Shaping a minibinder against bacterial ribosomal protein uS11

An exposed β-strand beside a helix poses a mixed chemical problem. The strand offers backbone groups that need well-aligned hydrogen-bond partners, while the surface next to it places nonpolar side chains among both acidic and basic ones. A binder has to suit all of these at once. This is the situation on our target, uS11, a protein of the small subunit of the bacterial ribosome. All structures and binding outcomes here are computational predictions and have not been measured.

Target sequence: MSSGVLNIQATFNNTIVTLADKDGNVIASSSSGSMGFKGTKKGTPFAASKVGDFIGEKAQAMGIKEVEAVIRGVGPGRESALRSFMGKGIEITAILDTTPVPHNGPKPKKRRRV

Starting binder, 78 residues: DDFPSYYELVVDENAPARLRVEIVQAREQEHINAIVRSIRIFIRERGVRYITFRFGKGVSDEIQREILRRVLEEMLAN

A model of the two together, with the target as the first chain:
């Protein structure tokens, strides 16, 4: 088992990082809350970096050499968690942003008038 | 300095929101900047949200991480 998928879910109140194999079986999972952060501090980049470090250590221990990164959410910890994970020397072979994006958010509908 | 980075950006016509990036050689910040700038065009103009990477032996771990960091920033910018 040398390849995996790294899921990072970042909300304003939490950052959750999950390492899975290519079949989708969870190998390790952690979050800012499970690391001991409380309240709004759970959503901070610092808390996210600690989660990323922890999961990165687990990936190293399991012999994972590379992962695809799947990013979801708009919380501030998205980059911090991934950056900390990368610091463990594991290669990132893909980045996929699955964040639900409201492309049809509130904006004036363009109507051409001639 | 005039030695160019060697990289290729490949679009799958059956999955236009996907981009495959193969980087054979990148050794300097100027190489990183050019690669990221090229990828940014695909992100902004084609709405690419799935990018795969393959790094050749001419790309150090430090440079790989910096390219990945910069690309993540571009994907998350609105």
């Amino acid at each position: 088992m040398s390849s995996g998928v790294l899921n990072i879910q970042a909300t304003f109140n939490n950052t959750i990082v999950t390492l899975a194999d290519k079949d989708g079986n969870v190998i390790a999972s952690s979050s800012s809350g499970s690391m001991g952060f409380k309240g709004t501090k759970k959503g901070t980049p610092f808390a996210a970096s600690k989660v990323g470090d922890f999961i990165g250590e687990k990936a190293q221990a399991m012999g994972i050499k590379e992962v695809e990164a799947v990013i979801r959410g708009v919380g501030p910890g998205r980059e911090s968690a991934l950056r900390s994970f990368m610091g463990k020397g594991i290669e990132i072979t893909a980045i996929l942003d699955t964040t639900p994006v409201p492309h049809n958010g509130p904006k004036p509908k363009k109507r051409r008038r001639v | 300095d005039d030695f160019p980075s060697y990289y290729e950006l490949v679009v799958d016509e059956n999955a236009p929101a996907r981009l495959r990036v193969e980087i054979v050689q990148a050794r300097e910040q100027e190489h990183i900047n050019a690669i990221v700038r090229s990828i940014r065009i695909f992100i902004r103009e084609r709405g690419v949200r799935y990018i795969t990477f393959r790094f050749g032996k001419g790309v150090s771990d430090e440079i790989q991480r910096e390219i990945l960091r910069r690309v993540l920033e571009e994907m998350l910018a609105n």

In the starting model, the binder's third strand pairs with the target's strand through backbone hydrogen bonds, binder I51 to target I95 and binder F53 to target T93. Just before that strand, binder R49 hydrogen-bonds to the backbone of target D97 and T99 and forms a salt bridge with D97. The binder's second helix lies against target R78, E79, L82 and M86, all helical, and also reaches target I92 and I95.

Each candidate makes substitutions in the baseline, the leading design at that point, and is compared with it. Substitutions always refer to the binder.

The first candidate combines F55L in the third strand with L68A and R69L in the second helix. The calculation favors it, and it becomes the baseline. Binder R69 only grazes target E79 and R83, whereas leucine there rests against target L82, R83 and M86. A nonpolar side chain plausibly suits this patch, and it removes a positive charge from beside target R83. The smaller A68 keeps contact with target M86 but gives up I92 in this model. Binder L55 brushes target E91, and binder Q64 gains a hydrogen bond to the backbone of target I92. The three substitutions share the credit.

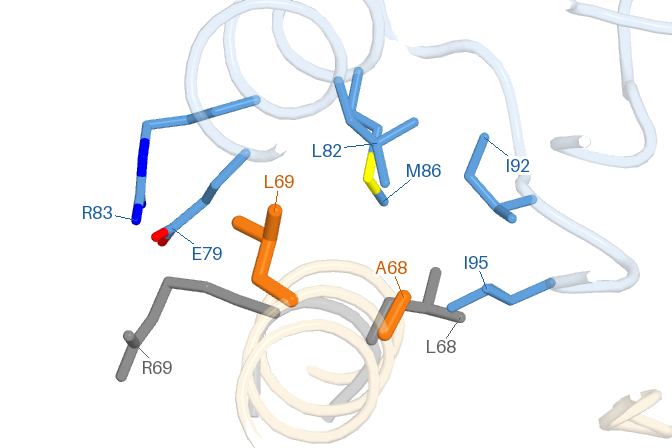
R69L and L68A near target L82, R83, M86 and I92, with old side chains in gray, new ones in orange and target residues in blue. Only one of the repeated predictions is pictured each time, with dashes for its possible hydrogen bonds; a bond that most other predictions lack is treated as absent in the text.

Next come Y50R and I51M, both in the third strand. This pair is predicted to bind worse, so the baseline stays. Binder Y50 lies across target A94 and L96, while arginine reaches only L96. M51 keeps the backbone hydrogen bond to target I95. An aromatic ring may cover these nonpolar residues better than a flexible, charged chain, or the strand may miss the β-branched isoleucine.

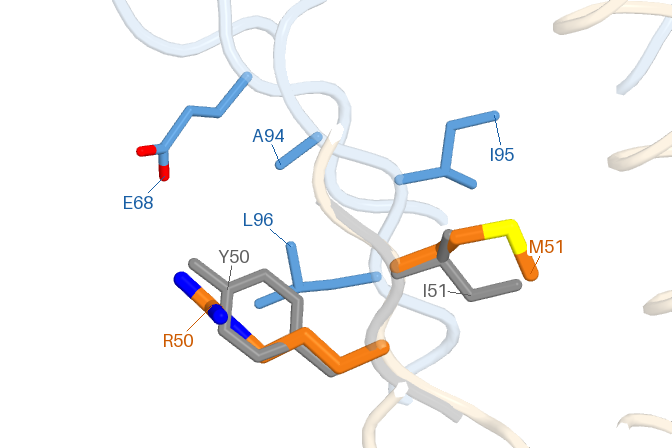
Y50R and I51M beside target A94, I95 and L96.

V71M, a single substitution in the second helix, is expected to hurt and is not kept. The valine lightly touches target I95, but the longer methionine finds no lasting partner. Binder L72 also loses its contacts with target E79 and L82, although binder L76 picks up target D97. The extra length seems to shift how the helix sits, a reminder to inspect the neighbors of any substitution.

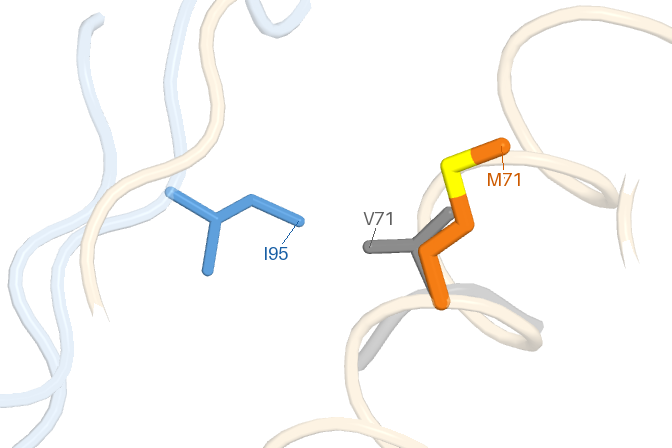
V71M with target I95.

Another single substitution in that helix, Q64K, is predicted to bind better and is carried forward. Glutamine's hydrogen bond to the backbone of target I92 gives way to a lysine that lies along target E91 and forms a salt bridge with it. Elsewhere, binder F53 gains side-chain contact with target T93, and binder Y50 loses target A94. The likely source of the gain is the pairing of a long, positive side chain with an acidic loop residue.

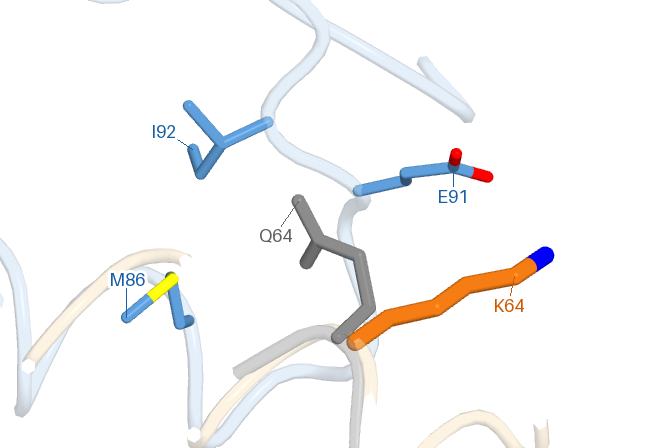
Q64K near target M86, E91 and I92.

The fifth candidate puts I51G in the third strand and L72Y and M75F in the second helix. It is strongly disfavored by the calculation and is dropped. No reliable complex emerges, so only the old contacts can guide us. All three original residues engage target I95, and binder L72 also meets target E79 and L82. Two aromatic rings may crowd this area, while glycine may loosen the pairing strand.

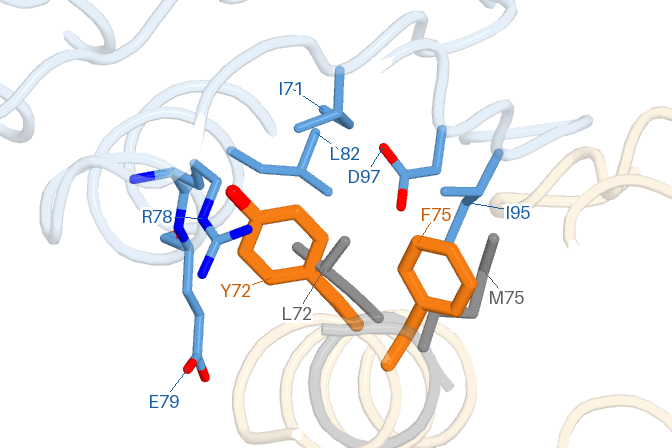
L72Y and M75F laid onto the earlier design's pose, near target E79, L82 and I95.

E8R in the first strand, together with E73R in the second helix, is expected to help, and both enter the baseline. Binder position 8 stays clear of the target with either residue. Binder E73, however, sits close to target E79, one negative charge facing another, and arginine turns that into a salt bridge. It also comes near the positive target R83, a cost apparently outweighed. The reversal at position 73 is the more natural explanation, though it is not tested alone.

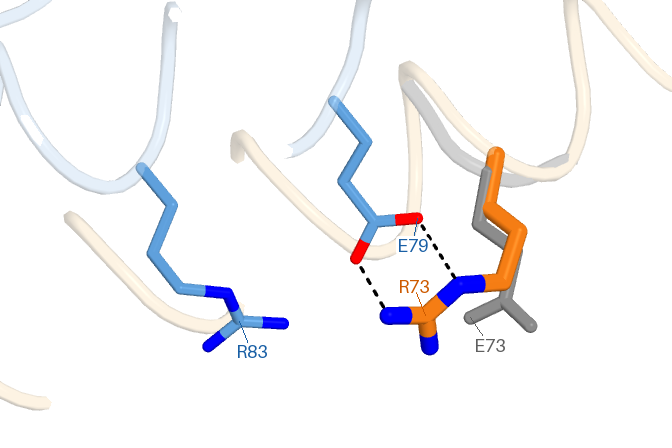
E73R with target E79 and R83.

The next candidate pairs V24D in a loop with I63V in the second helix. The calculation favors it, so both substitutions stay. Neither position has a persistent contact with the target before or after, and the contacts therefore offer no explanation. An effect on the binder's own fold or surface charge is possible.

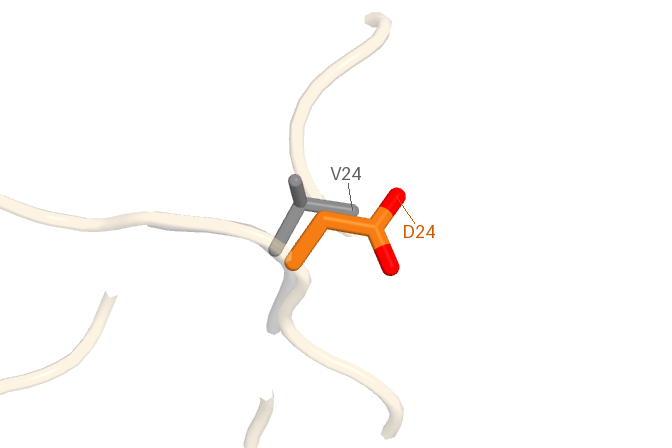
V24D, with no target residue near enough to be drawn.

With I51L in the third strand and R73Y in the second helix, predicted binding gets worse, and the baseline is unchanged. L51 preserves the backbone hydrogen bond to target I95. Tyrosine only skims target E79, so the salt bridge is gone, along with the like-charge approach to target R83. Binder A68 also loses a contact with target I92 that is present in the baseline model. The lost charge pair is a likely cause, but leucine may contribute.

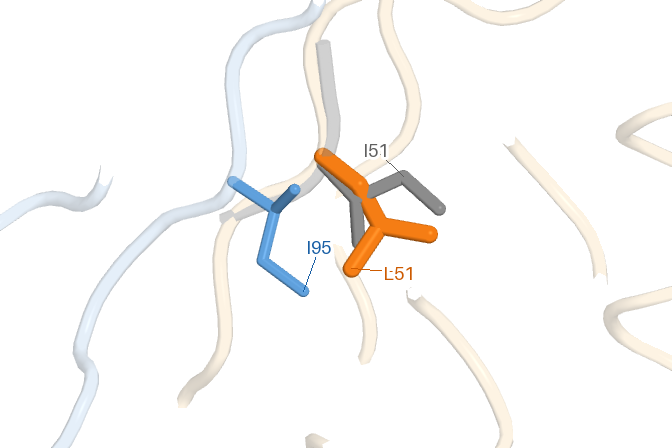
I51L beside target I95.

L72R and R73D alter adjacent positions of the second helix. They are expected to hurt severely and are discarded. The prediction gives no trustworthy binding geometry. Judging from the baseline, arginine would push a charge into the spot where leucine meets target L82 and I95, and aspartate would again face target E79 with a negative charge. Either could account for the result.

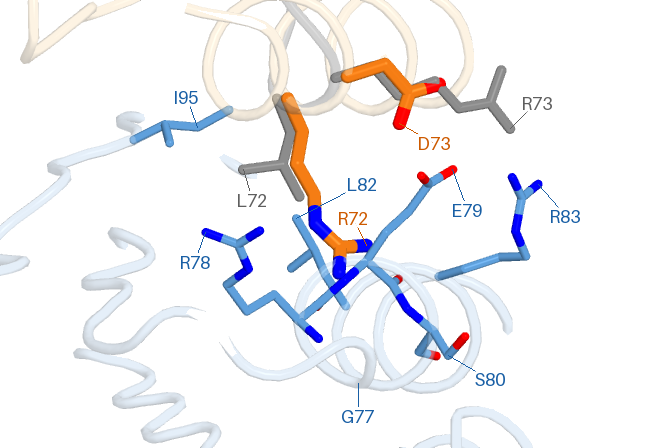
L72R and R73D placed on the earlier design's pose, near target E79, L82, R83 and I95.

P4A, in a loop near the binder's N-terminus, and S38N, in its first helix, leave predicted binding about the same. Neither site engages the target with the old or the new residue, which is consistent with so little change. They are not adopted.

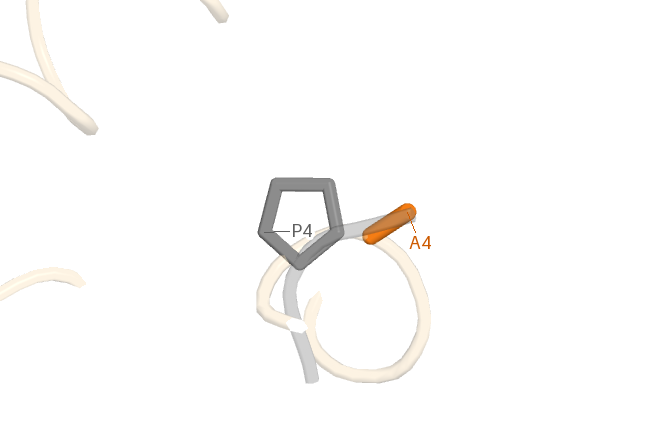
P4A, with no target residue within drawing range.

L69E, alone in the second helix, is disfavored by the calculation, and leucine stays. In the baseline, binder L69 lies against target R83 and M86. Glutamate still touches R83 and even forms a salt bridge with it, but it loses M86 and comes close to the negative target E79. A new salt bridge is thus no guarantee of a predicted gain. Here it probably fails to pay for the lost nonpolar contact and the added repulsion.

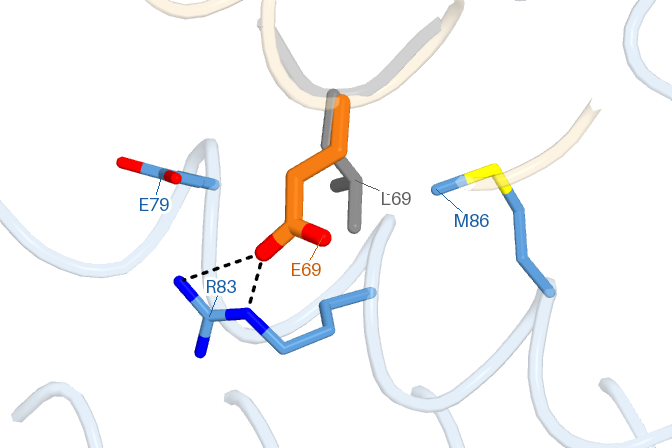
L69E among target E79, R83 and M86.

The twelfth candidate joins D24V, which restores the original loop residue, with S38N in the first helix and D61P in the second. It is predicted to bind worse and is set aside. None of these positions holds a contact with the target in either model, leaving the result unexplained at the interface. S38N has already appeared in a neutral pair, which casts more suspicion on the other two.

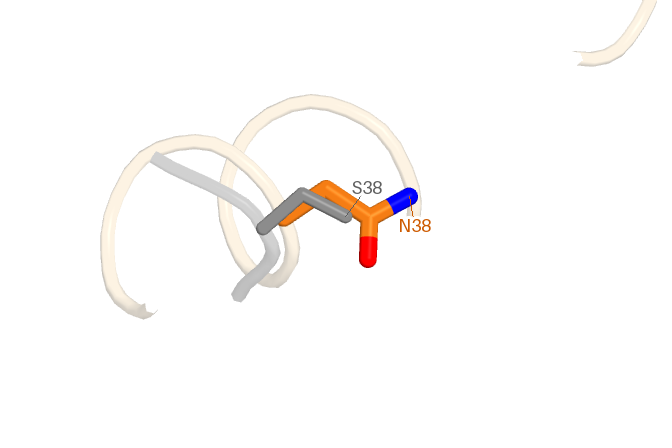
S38N, with no target residue close enough to show.

K64A, A68L and R73E all lie in the second helix. The calculation disfavors them by a wide margin, and none is kept. Alanine gives up the salt bridge to target E91, and glutamate replaces the one to target E79 with repulsion. L68 adds target I95 to its contacts with M86 and I92. Binder Y50 regains target A94, while binder F53 loses its side-chain contact with target T93. Losing both charge pairs probably dominates, although leucine's own effect cannot be separated.

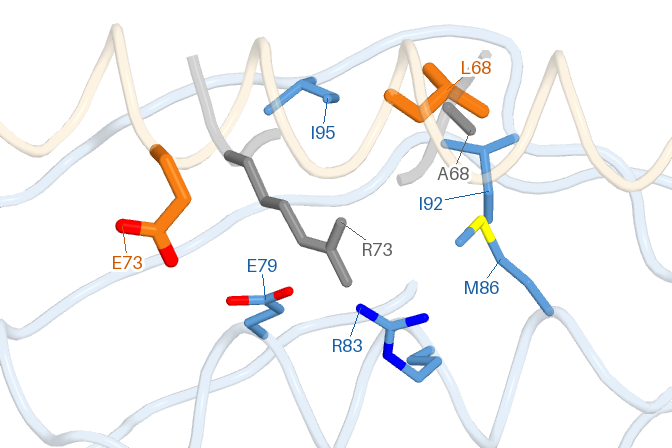
A68L and R73E near target E79, R83, M86, I92 and I95.

Combining the loop substitutions P4A and D24V is expected to hurt, so the baseline holds. Both sites remain away from the target, though binder A68 slips from target I92. P4A belongs to an earlier neutral pair, and both candidates containing D24V fare worse. This suggests a preference for aspartate at position 24, for reasons the contacts do not reveal.

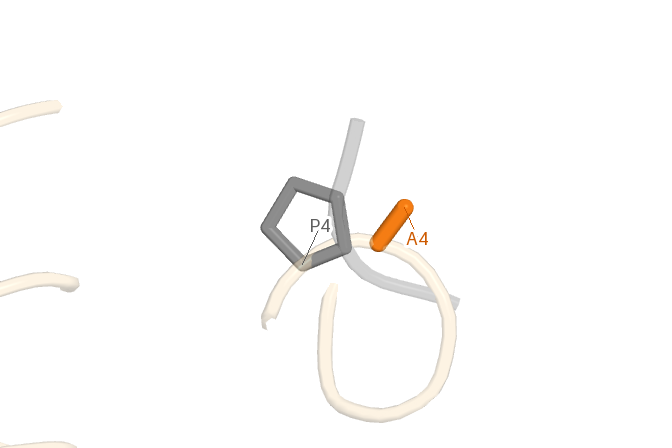
P4A, drawn without target residues because none is nearby.

L69R, L72G and R73Q change the middle of the second helix. Predicted binding is far worse, and the candidate is dropped. The complex cannot be modelled with confidence. In the baseline, the two leucines between them cover target L82, M86 and I95, and binder R73 pairs with target E79. This candidate removes all three side chains and adds a glycine, which tends to destabilize helices.

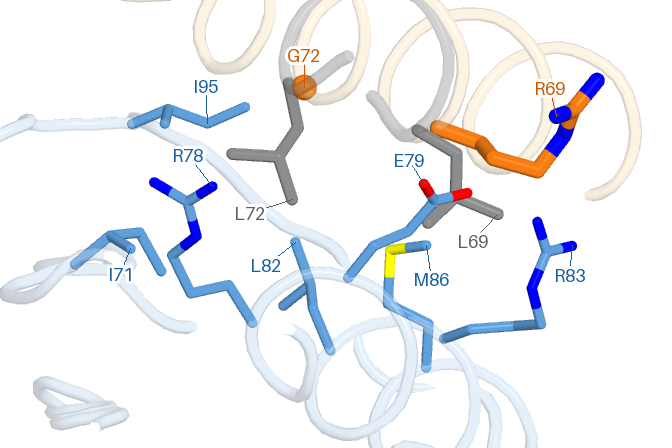
L72G and L69R overlaid on the earlier design's pose, near target E79, L82, R83, M86 and I95.

R49W, in the loop before the third strand, comes with L69D and M75V in the second helix. The set is heavily disfavored by the calculation and goes no further. Again the binder's placement is too uncertain to read new contacts. Tryptophan cannot reproduce the salt bridge from binder R49 to target D97, aspartate puts a charge where leucine meets target M86, and valine may fall short of target I95. The blame cannot be divided among them.

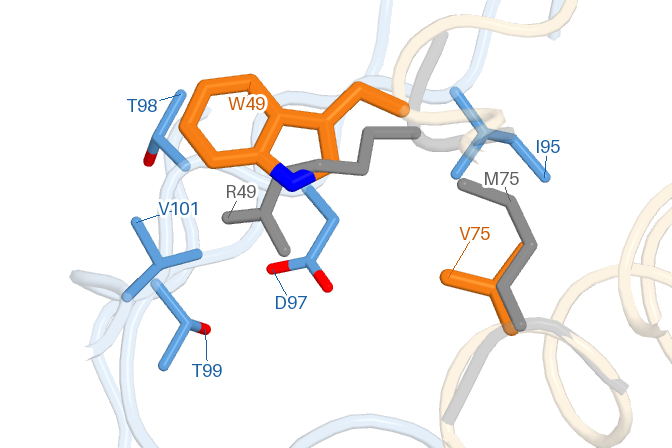
R49W and M75V set onto the earlier design's pose, near target I95, D97 and T99.

L55F in the third strand, D61P in the second helix and N78Q at the C-terminus make no clear difference to the prediction, and the baseline is retained. Binder L55 brushes target E91, and phenylalanine adds only a faint touch on target I92. The other two sites stay off the target. Position 55 appears tolerant, and the presence of D61P in a neutral set again points to D24V as the earlier liability.

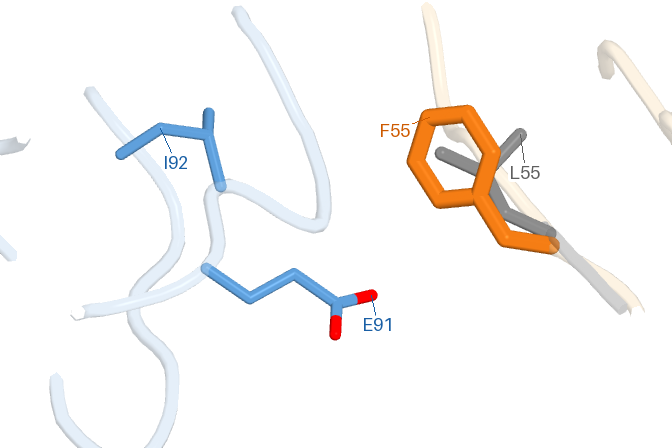
L55F beside target E91 and I92.

For the loop substitutions D2Y and R27K, predicted binding is essentially unchanged, and neither is taken up. Old and new residues alike form no stable contact with the target, so even the large chemical change at position 2 has no evident partner to act on.

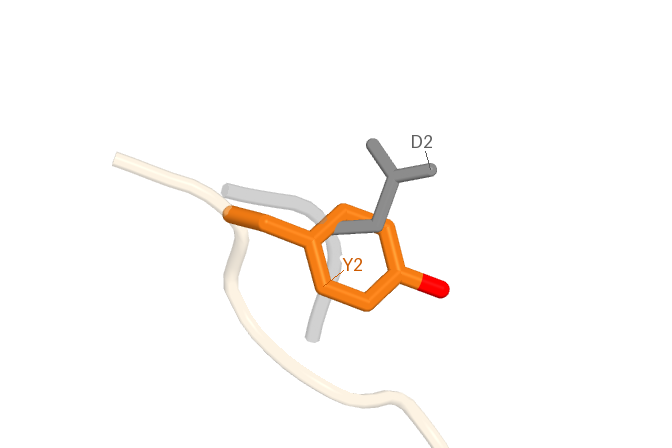
D2Y, with no target residue near enough to appear.

The best design overall is the baseline established by the seventh candidate. It carries E8R, V24D, F55L, I63V, Q64K, L68A, R69L and E73R. It is predicted to bind far better than the starting design, and its interface is modelled with confidence.

Final sequence: DDFPSYYRLVVDENAPARLRVEIDQAREQEHINAIVRSIRIFIRERGVRYITFRLGKGVSDEVKREIALRVLREMLAN

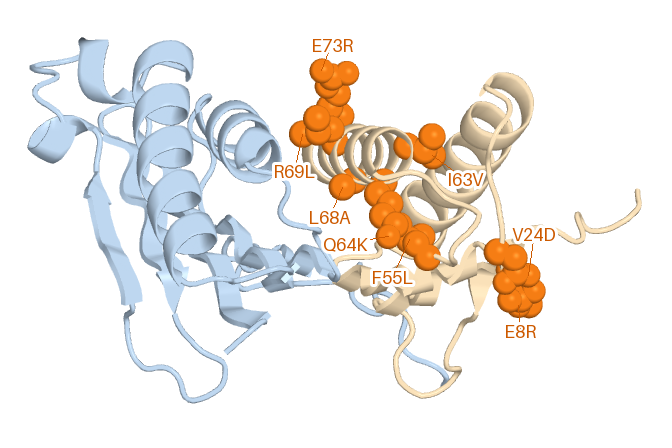
The whole final complex, with the target in pale blue, the binder in pale orange and the side chains that differ from the start as orange spheres.

For this target, the predictions favor a paired strand backed by a helix with a nonpolar center and positive charges on either side. In the strand, binder I51 and F53 supply backbone hydrogen bonds to target I95 and T93, while binder Y50 and T52 cover target L96 and A94. Binder R49 secures one end at target D97 and T99.

On the binder's helix, the predictions favor leucine at 69 against target R83 and M86, and leucine at 72 against target L82 and I95. Binder A68, V71 and M75 complete this nonpolar face, with binder R65 resting on target M86 and binder L76 on target R78. The favored charges are lysine at 64 for target E91 and arginine at 73 for target E79. Away from the interface, aspartate at binder position 24 seems worth keeping.

The calculations argue against glutamate at binder position 69, methionine at 71 and acidic residues at 73. They also disfavor every candidate that replaces binder L72 or I51, whether with a charged, bulkier, smaller or similar residue. Only the substitutions at 64, 69 and 71 are tested singly, so the other preferences are inferences from combinations and modelled contacts.